The target was Segregation and condensation protein A from Staphylococcus.

Target sequence: METDESWDPNHTIDLTELIVAYQRVKNRVELNTPKSVEIRKETFTIQQATEQVTSRLKDKDHFNFFSLFTFSEPIEQVVTHFLAILEMSKAGIINIEQQRNFEDINIIRGVNYHFG

Starting binder sequence: MSKEDKEADKVIDEGLQILKNNYPEVYKKLRKKANEPKTRRKLKRAIKRGKKKGINPNATPFSGFLYLLKNN

Computed backbone of the complex, before any changes:
Amino acid sequence: METDESWDPNHTIDLTELIVAYQRVKNRVELNTPKSVEIRKETFTIQQATEQVTSRLKDKDHFNFFSLFTFSEPIEQVVTHFLAILEMSKAGIINIEQQRNFEDINIIRGVNYHFG
Amino acid sequence: MSKEDKEADKVIDEGLQILKNNYPEVYKKLRKKANEPKTRRKLKRAIKRGKKKGINPNATPFSGFLYLLKNN
Repeated sequence: METDESWDPNHTIDLTELIVAYQRVKNRVELNTPKSVEIRKETFTIQQATEQVTSRLKDKDHFNFFSLFTFSEPIEQVVTHFLAILEMSKAGIINIEQQRNFEDINIIRGVNYHFG
Repeated sequence: MSKEDKEADKVIDEGLQILKNNYPEVYKKLRKKANEPKTRRKLKRAIKRGKKKGINPNATPFSGFLYLLKNN
């Protein structure tokens, strides 16, 4: 009758679905579209963003989201870190401490964090 | 509308456009909330405040987007 893409009702956003949907879209874009594929000149990846976040958490058990970016970081790299943070939070590698005022977000080691 | 206000709107719209083009399911969940006048004003204020403190204005909308996604 229906596909299983929608686990949540209409009122709650499930970060798991966002991460899975992103992975599916990324795979198709990389395979099918010449617009977003430049034959690997210098593309910043979600895996690289994940490594940066993990490296920050080796020294301290928390850090602020905004500290990931220099003033001039292009918006595409910010998006990549945003998606890495969503994926890591869903996997339990980090926890996100949220403010109600749209201010900085504190990123904290989660229960599945591994020092490596 | 001030010049800083228009620039903050542009940054928010660029972020949403990237999500629309590359991550449409995330965009769909954010589109209505990011376009609510109250939410838009809060995002613009946060961008302007952060820029004065040296925070990358491209980053601030995504902190807001994370908040909106997590607190639904």

Every structure and every change in binding described here was predicted, not measured.

Within the binder, changing Lys3 to Leu, Asn22 to Arg and Leu66 to Tyr increased predicted affinity. Tyr66 kept leucine's contacts with target Phe82, Ile96 and Ile105 and also reached Leu86, plausibly filling that hydrophobic patch better. Arg22 hydrogen-bonded to target Thr80, whereas asparagine had only grazed the target. Position 3 made no steady contact either way. The mutant became the parent with all three changes.

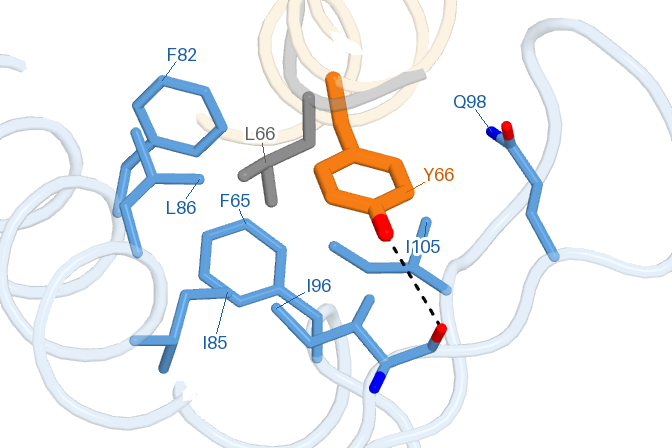
Leu66 (gray, old) to Tyr (orange, new), with target residues including Phe82, Leu86, Ile96 and Ile105 in blue. The close-ups each come from a single predicted structure, whose polar contacts are dashed; the text goes by what most predictions agree on, which may be fewer bonds.

The next mutant changed Tyr23 to Trp, Asn56 to Gln and Leu68 to Phe, and was predicted to be strongly destabilizing for binding. Trp23 added contact with target Tyr22, Phe68 settled against target Phe102, and Gln56 kept the hydrogen bonds to the backbone of target Thr70 and Glu73. However, binder Ala59 lost target Val78 and binder Phe62 lost target Phe65, so the larger side chains may have disturbed the central packing. The parent was kept.

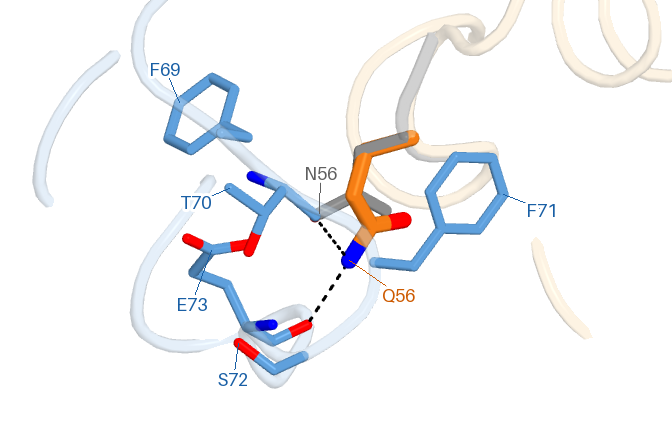
Asn56 to Gln beside the target loop from Phe69 to Glu73.

For Tyr23 to His, Asn58 to Tyr, Thr60 to Ala and Ser63 to Ala, the predicted outcome was a gain of affinity. Tyr58 traded a hydrogen bond to the backbone of target Glu73 for packing on Val78 as well as Ile75. His23 stayed on target Leu83, and Ala60 eased away from target Phe66. Ala63 lost serine's hydrogen bonds to the target backbone but kept its own backbone bond to Gln98. Better hydrophobic fit may have outweighed the lost polar contacts. This mutant became the parent.

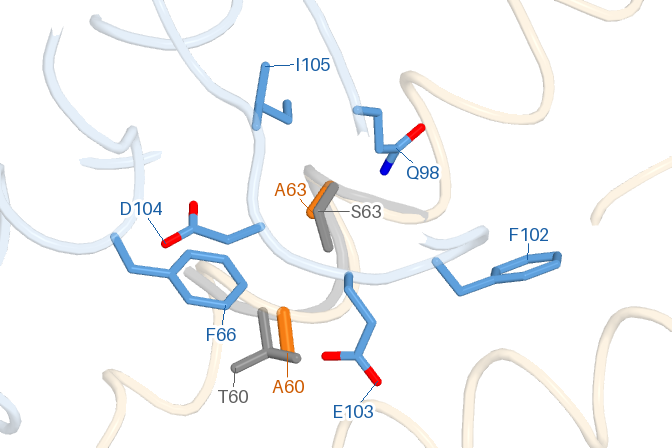
Ser63 to Ala and Thr60 to Ala near target Phe66, Gln98, Phe102 and Glu103.

Changing Leu19 to Asn and Tyr67 to His left predicted affinity about the same. His67 reproduced tyrosine's packing on target Asn101 and Phe102 and its hydrogen bond to Asn101. Asn19 gave up leucine's firm contact with target Val79 and Phe82, which suggested that this contact mattered little. Neither change was adopted.

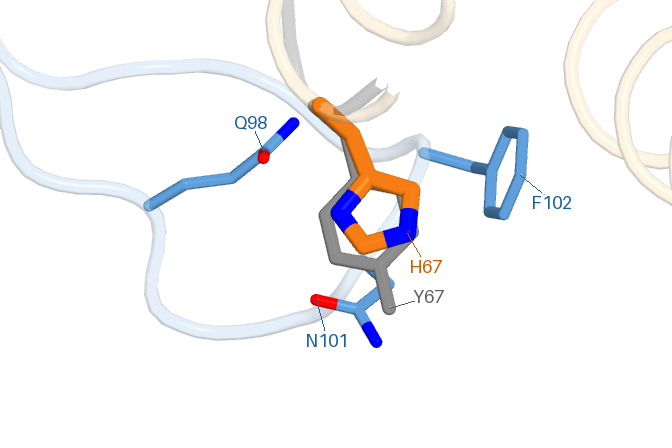
Tyr67 to His beside target Gln98, Asn101 and Phe102.

A mutant with His23 to Trp, Phe62 to Val, Gly64 to Phe and Phe65 to Ile was modelled as strongly destabilizing for binding. The short Val62 no longer reached target Val79, while Ile65 stayed on target Phe82. Trp23 and Phe64 added packing at the edges, but the binder shifted, and its first helix lost contacts with target Val79, Thr80 and Phe82. Peripheral bulk apparently could not replace a well-filled center.

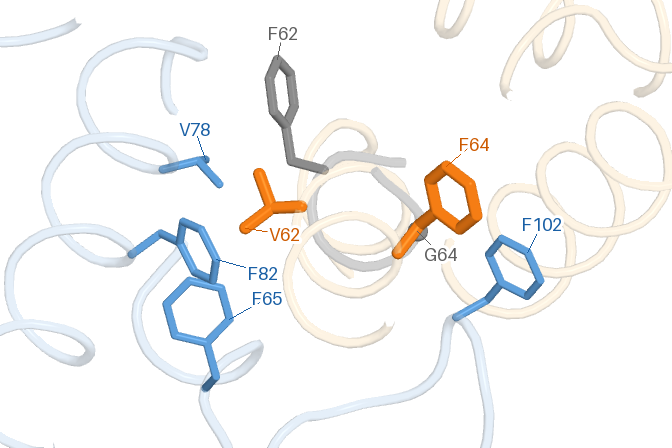
Phe62 to Val and Gly64 to Phe with target Phe65, Val78, Phe82 and Phe102.

For Leu43 to Lys with Tyr58 to Phe, the prediction was a large loss of affinity, and the binder could not be placed reliably. In the parent, Leu43 lay against target Phe102 and Tyr58 against target Ile75 and Val78. Putting a charge into a hydrophobic contact seemed more disruptive than removing a hydroxyl, but the two effects were not separated.

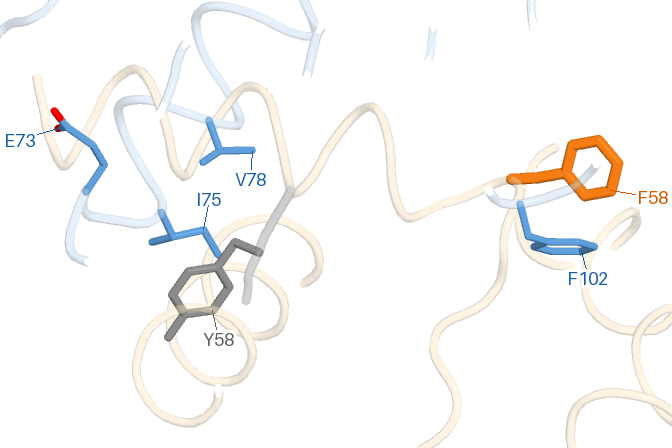
Tyr58 to Phe, laid onto the parent's pose, near target Glu73, Ile75 and Val78.

Changing Phe62 to Ile and Tyr67 to Gln decreased the binder's predicted affinity. Ile62 touched the same target residues as phenylalanine, and Gln67 kept the hydrogen bond to target Asn101, although binder Asn56 lost its hold on target Phe71. Isoleucine branches near the backbone and may have fitted less well, but the contacts gave no clear cause.

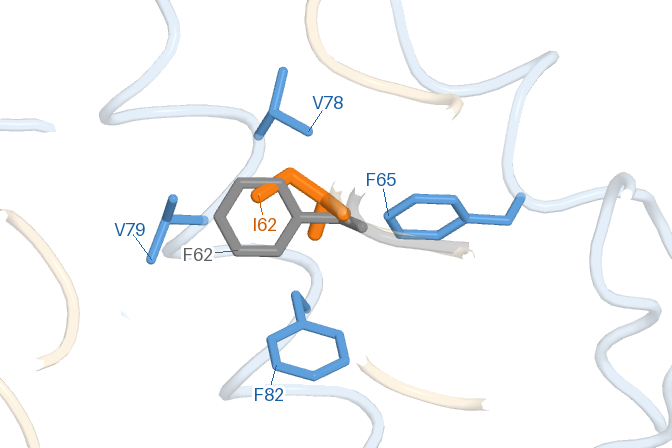
Phe62 to Ile among target Phe65, Val78, Val79 and Phe82.

Together, Glu14 to Asn, Arg22 to Val, Ala59 to Tyr and Phe62 to Leu were computed to be roughly neutral for binding. Tyr59 extended to target Ile75 and Val78 and hydrogen-bonded to the backbone of Phe71 and Glu73. Meanwhile the binder shifted, Val22 lost the bond to target Thr80, Leu62 lost target Phe65, and Asn14 made no steady contact. Gains and losses may have cancelled, and the parent stayed.

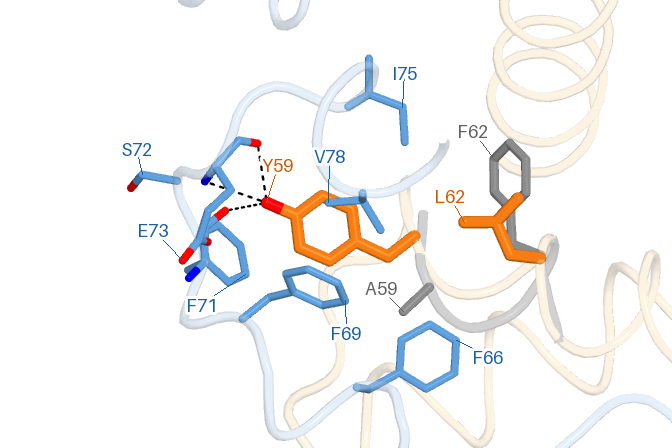
Ala59 to Tyr and Phe62 to Leu near target Phe66, Phe69, Phe71, Glu73 and Val78.

For Pro61 to Val with Phe62 to Met, the predicted outcome was a gain of affinity. Met62 packed on target Phe65, Val79 and Phe82 but let go of Val78, and binder Tyr66 regained contact with target Phe82. Flexible methionine may have let its neighbor seat better. Position 61 made no steady target contact, so any effect there was probably through the shape of its helix. This mutant became the parent.

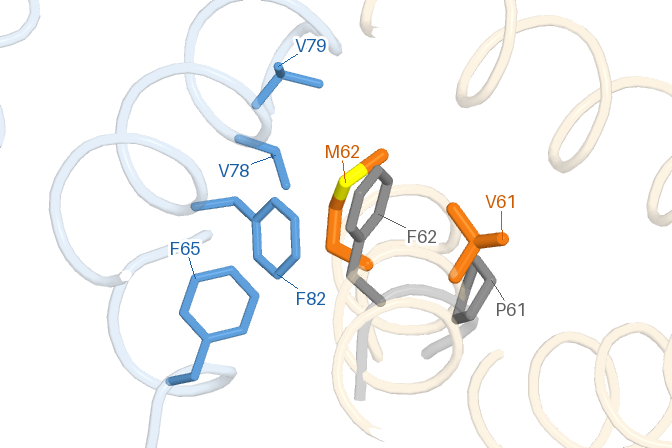
Phe62 to Met and Pro61 to Val, with target Phe65, Val78, Val79 and Phe82.

Changing Asn56 to Phe, Ala63 to Tyr, Gly64 to Tyr and Tyr66 to Pro sharply decreased predicted affinity and left no dependable model of the complex. Phenylalanine could not make asparagine's side-chain hydrogen bonds to the target loop, and the tyrosines replaced very small residues. Proline removed the ring that lay on target Phe82 and Leu86 and probably broke the helix. Any of these could have sufficed.

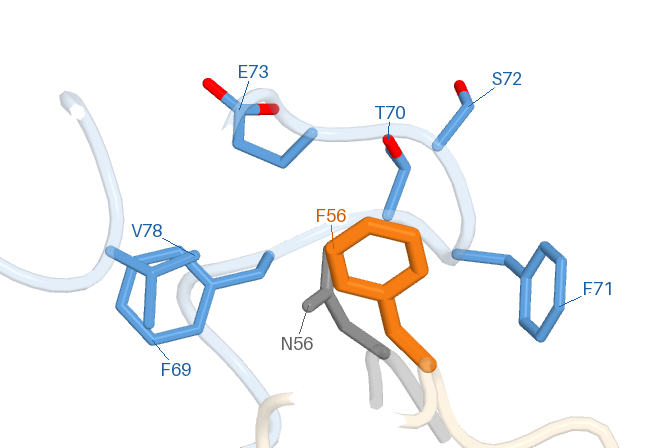
Asn56 to Phe, laid onto the parent's pose, beside target Phe69 to Glu73.

The mutant with Arg22 to Pro, Arg49 to Asn, Met62 to Leu and Tyr66 to Phe was predicted to be strongly destabilizing for binding. The arginines' salt bridges to target Glu76 and Glu103 disappeared, along with the bond to Thr80. Leu62 exchanged target Phe65 for Val78, and Phe66 gained target Leu15 and Gln98 as the binder shifted. The lost charge pairs and a proline in the first helix were plausible causes.

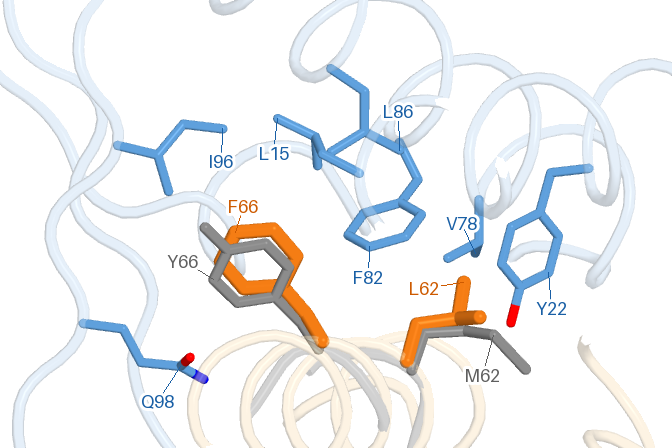
Tyr66 to Phe and Met62 to Leu with target Leu15, Val78, Phe82, Leu86 and Ile96.

For Arg22 to Asn, Ala60 to Arg and Tyr66 to Phe, the model gave a loss of affinity. Asn22 lost arginine's contacts with target Glu76, Thr80 and Leu83. Arg60 gained a salt bridge to target Glu103 and a bond to the backbone of Phe102, and Phe66 kept tyrosine's packing. The new polar contacts apparently did not make up for losing Arg22, the tyrosine hydroxyl, or both.

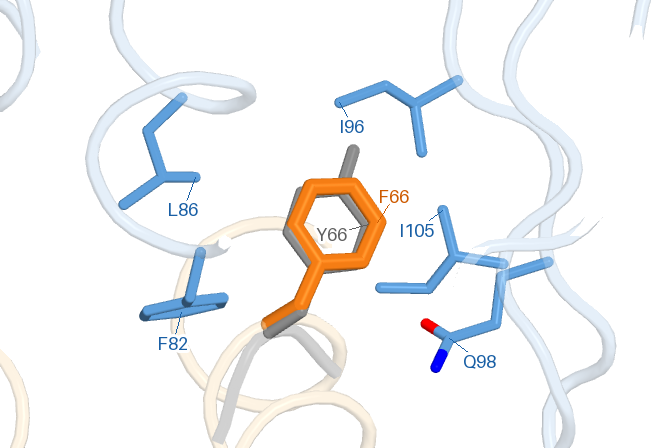
Tyr66 to Phe against target Phe82, Leu86, Ile96, Gln98 and Ile105.

Changing Glu14 to Lys and Ala59 to Asn greatly decreased predicted affinity. Lys14 packed on target Ile75, which glutamate had only brushed. Asn59 sat against target Phe66 and Phe69, as alanine had. No contact was lost, but burying an amide against aromatic rings without a hydrogen-bond partner could have been costly.

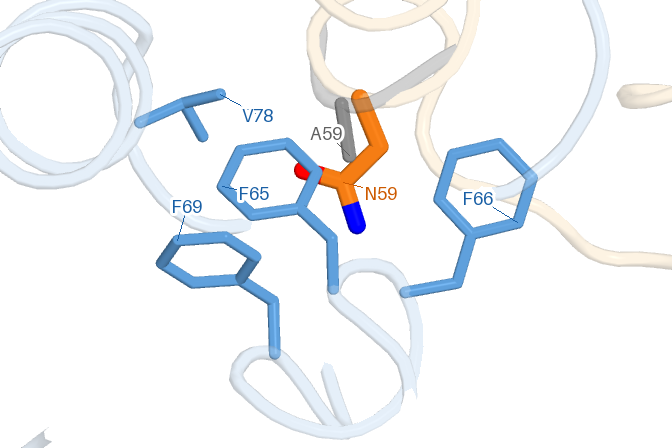
Ala59 to Asn beside target Phe65, Phe66, Phe69 and Val78.

The combination of Glu14 to Val, Ile18 to Leu and Ala59 to Leu was modelled as destabilizing for binding. Leu59 reached further, to target Phe65 and Val78, but Leu18 lost target Glu76 and Val14 still only skimmed target Ile75. Binder Lys51 also left target Phe71. The larger residue at 59 may have nudged its surroundings out of place.

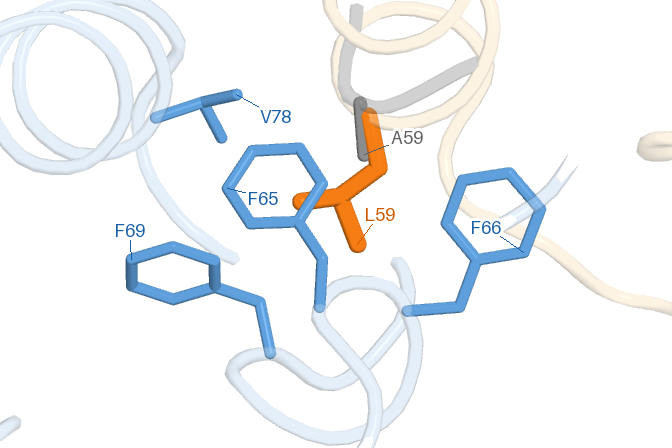
Ala59 to Leu among target Phe65, Phe66, Phe69 and Val78.

For Ala59 to Ile with Ala63 to Ser, the predicted outcome was a large loss of affinity. Ile59 likewise added target Phe65 and Val78, but Ser63 lost target Phe66 and binder Tyr66 lost target Phe82. Serine also did not recover its earlier hydrogen bonds to the target backbone. Crowding at 59 or an unpaired hydroxyl at 63 could have been responsible.

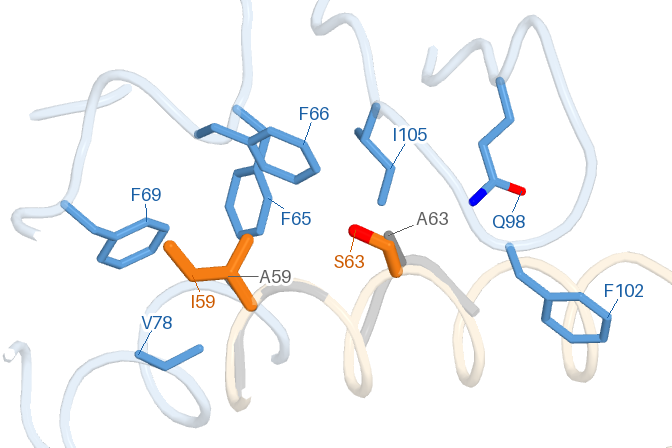
Ala63 to Ser and Ala59 to Ile near target Phe65, Phe66, Val78, Gln98 and Ile105.

Changing Leu3 to Glu, Ile55 to Arg, Asn56 to Ala and Met62 to Phe decreased predicted affinity. Glu3 stayed away from the target, and Arg55 added a salt bridge to target Glu103. Ala56, however, lost the hydrogen bonds to the backbone of target Thr70, Phe71 and Glu73, a likely cost. Phe62 regained target Val78, while binder Tyr66 again lost target Phe82.

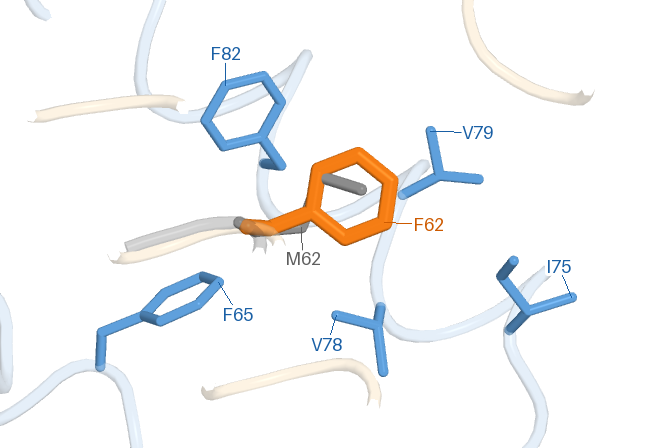
Met62 to Phe with target Phe65, Val78, Val79 and Phe82.

A mutant carrying Leu19 to Gln, Gly54 to Tyr, Tyr66 to Phe and Tyr67 to Phe was computed to be destabilizing for binding. Positions 19 and 54 remained marginal, and Phe67 kept tyrosine's packing. Phe66 exchanged target Leu86 for Gln98, and binder Arg22 stopped packing on target Thr80 and Leu83. These modest differences did not single out a cause.

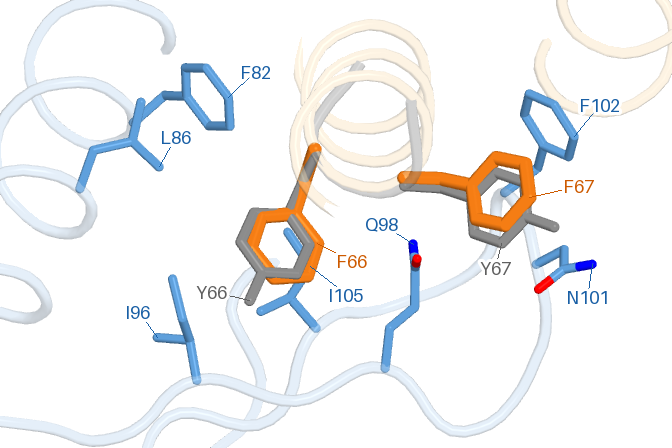
Tyr66 to Phe and Tyr67 to Phe near target Phe82, Leu86, Gln98, Asn101 and Phe102.

For His23 to Phe with Tyr58 to Glu, the prediction was a large loss of affinity. Phe23 stayed on target Leu83, though neighboring Arg22 lost its packing there and on Thr80. Glu58 still touched target Ile75 and Val78, but a carboxylate on that nonpolar surface, near acidic Glu73, was probably a poor substitute for a ring.

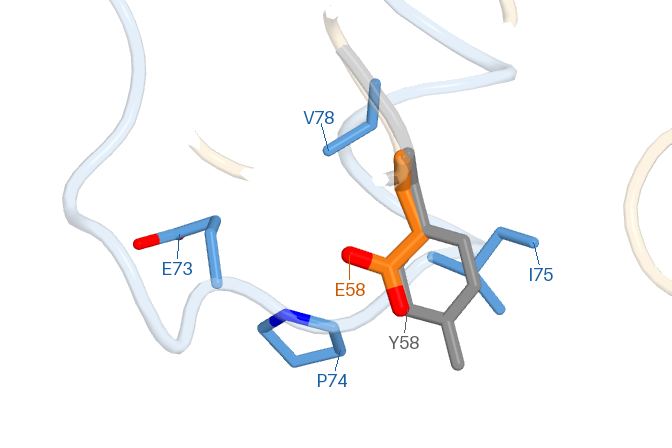
Tyr58 to Glu beside target Glu73, Pro74, Ile75 and Val78.

The best design was therefore the parent established by Pro61 to Val and Phe62 to Met. It also carried Leu3, Arg22, His23, Tyr58, Ala60, Ala63 and Tyr66, and was predicted to bind far better than the starting binder, with a confidently modelled interface.

Final binder sequence: MSLEDKEADKVIDEGLQILKNRHPEVYKKLRKKANEPKTRRKLKRAIKRGKKKGINPYAAVMAGFYYLLKNN

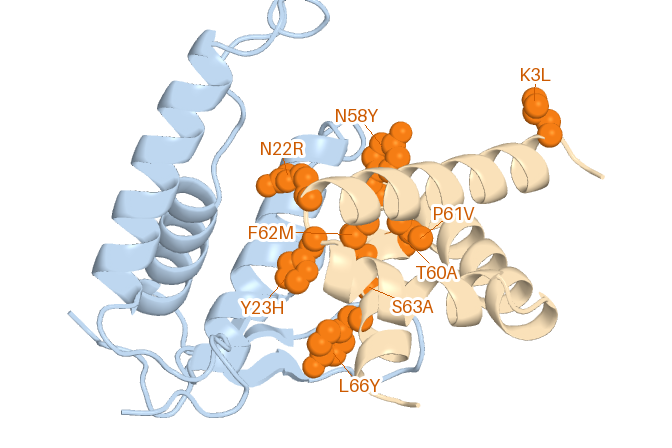
The final complex, with the target in pale blue, the binder in pale orange and side chains that differ from the start as orange spheres.

Because changes always came in groups, the preferences at single positions were inferences. The predictions favored a binder helix laid along the target's hydrophobic face, with an aromatic Tyr58 on target Ile75 and Val78, a flexible Met62 on target Phe65, Val79 and Phe82, and Tyr66 reaching target Leu86, Ile96 and Ile105. Between them, small alanines at 59 and 63 suited target Phe66, although tyrosine at 59 was tolerated in a shifted pose where it found hydrogen bonds.

Around that core, the predictions favored Asn56 bonding to the backbone of the target loop, Arg22 and Arg49 pairing with target Glu76 and Glu103, and Leu43 and a ring at 67 covering target Phe102. They disfavored mutants with charges or unpaired polar groups at 43, 58 or 59, valine or isoleucine at 62, tryptophan at 23, phenylalanine at 66, or new prolines within helices. Extra contacts often accompanied weaker predicted binding when the existing packing and hydrogen bonds were not preserved.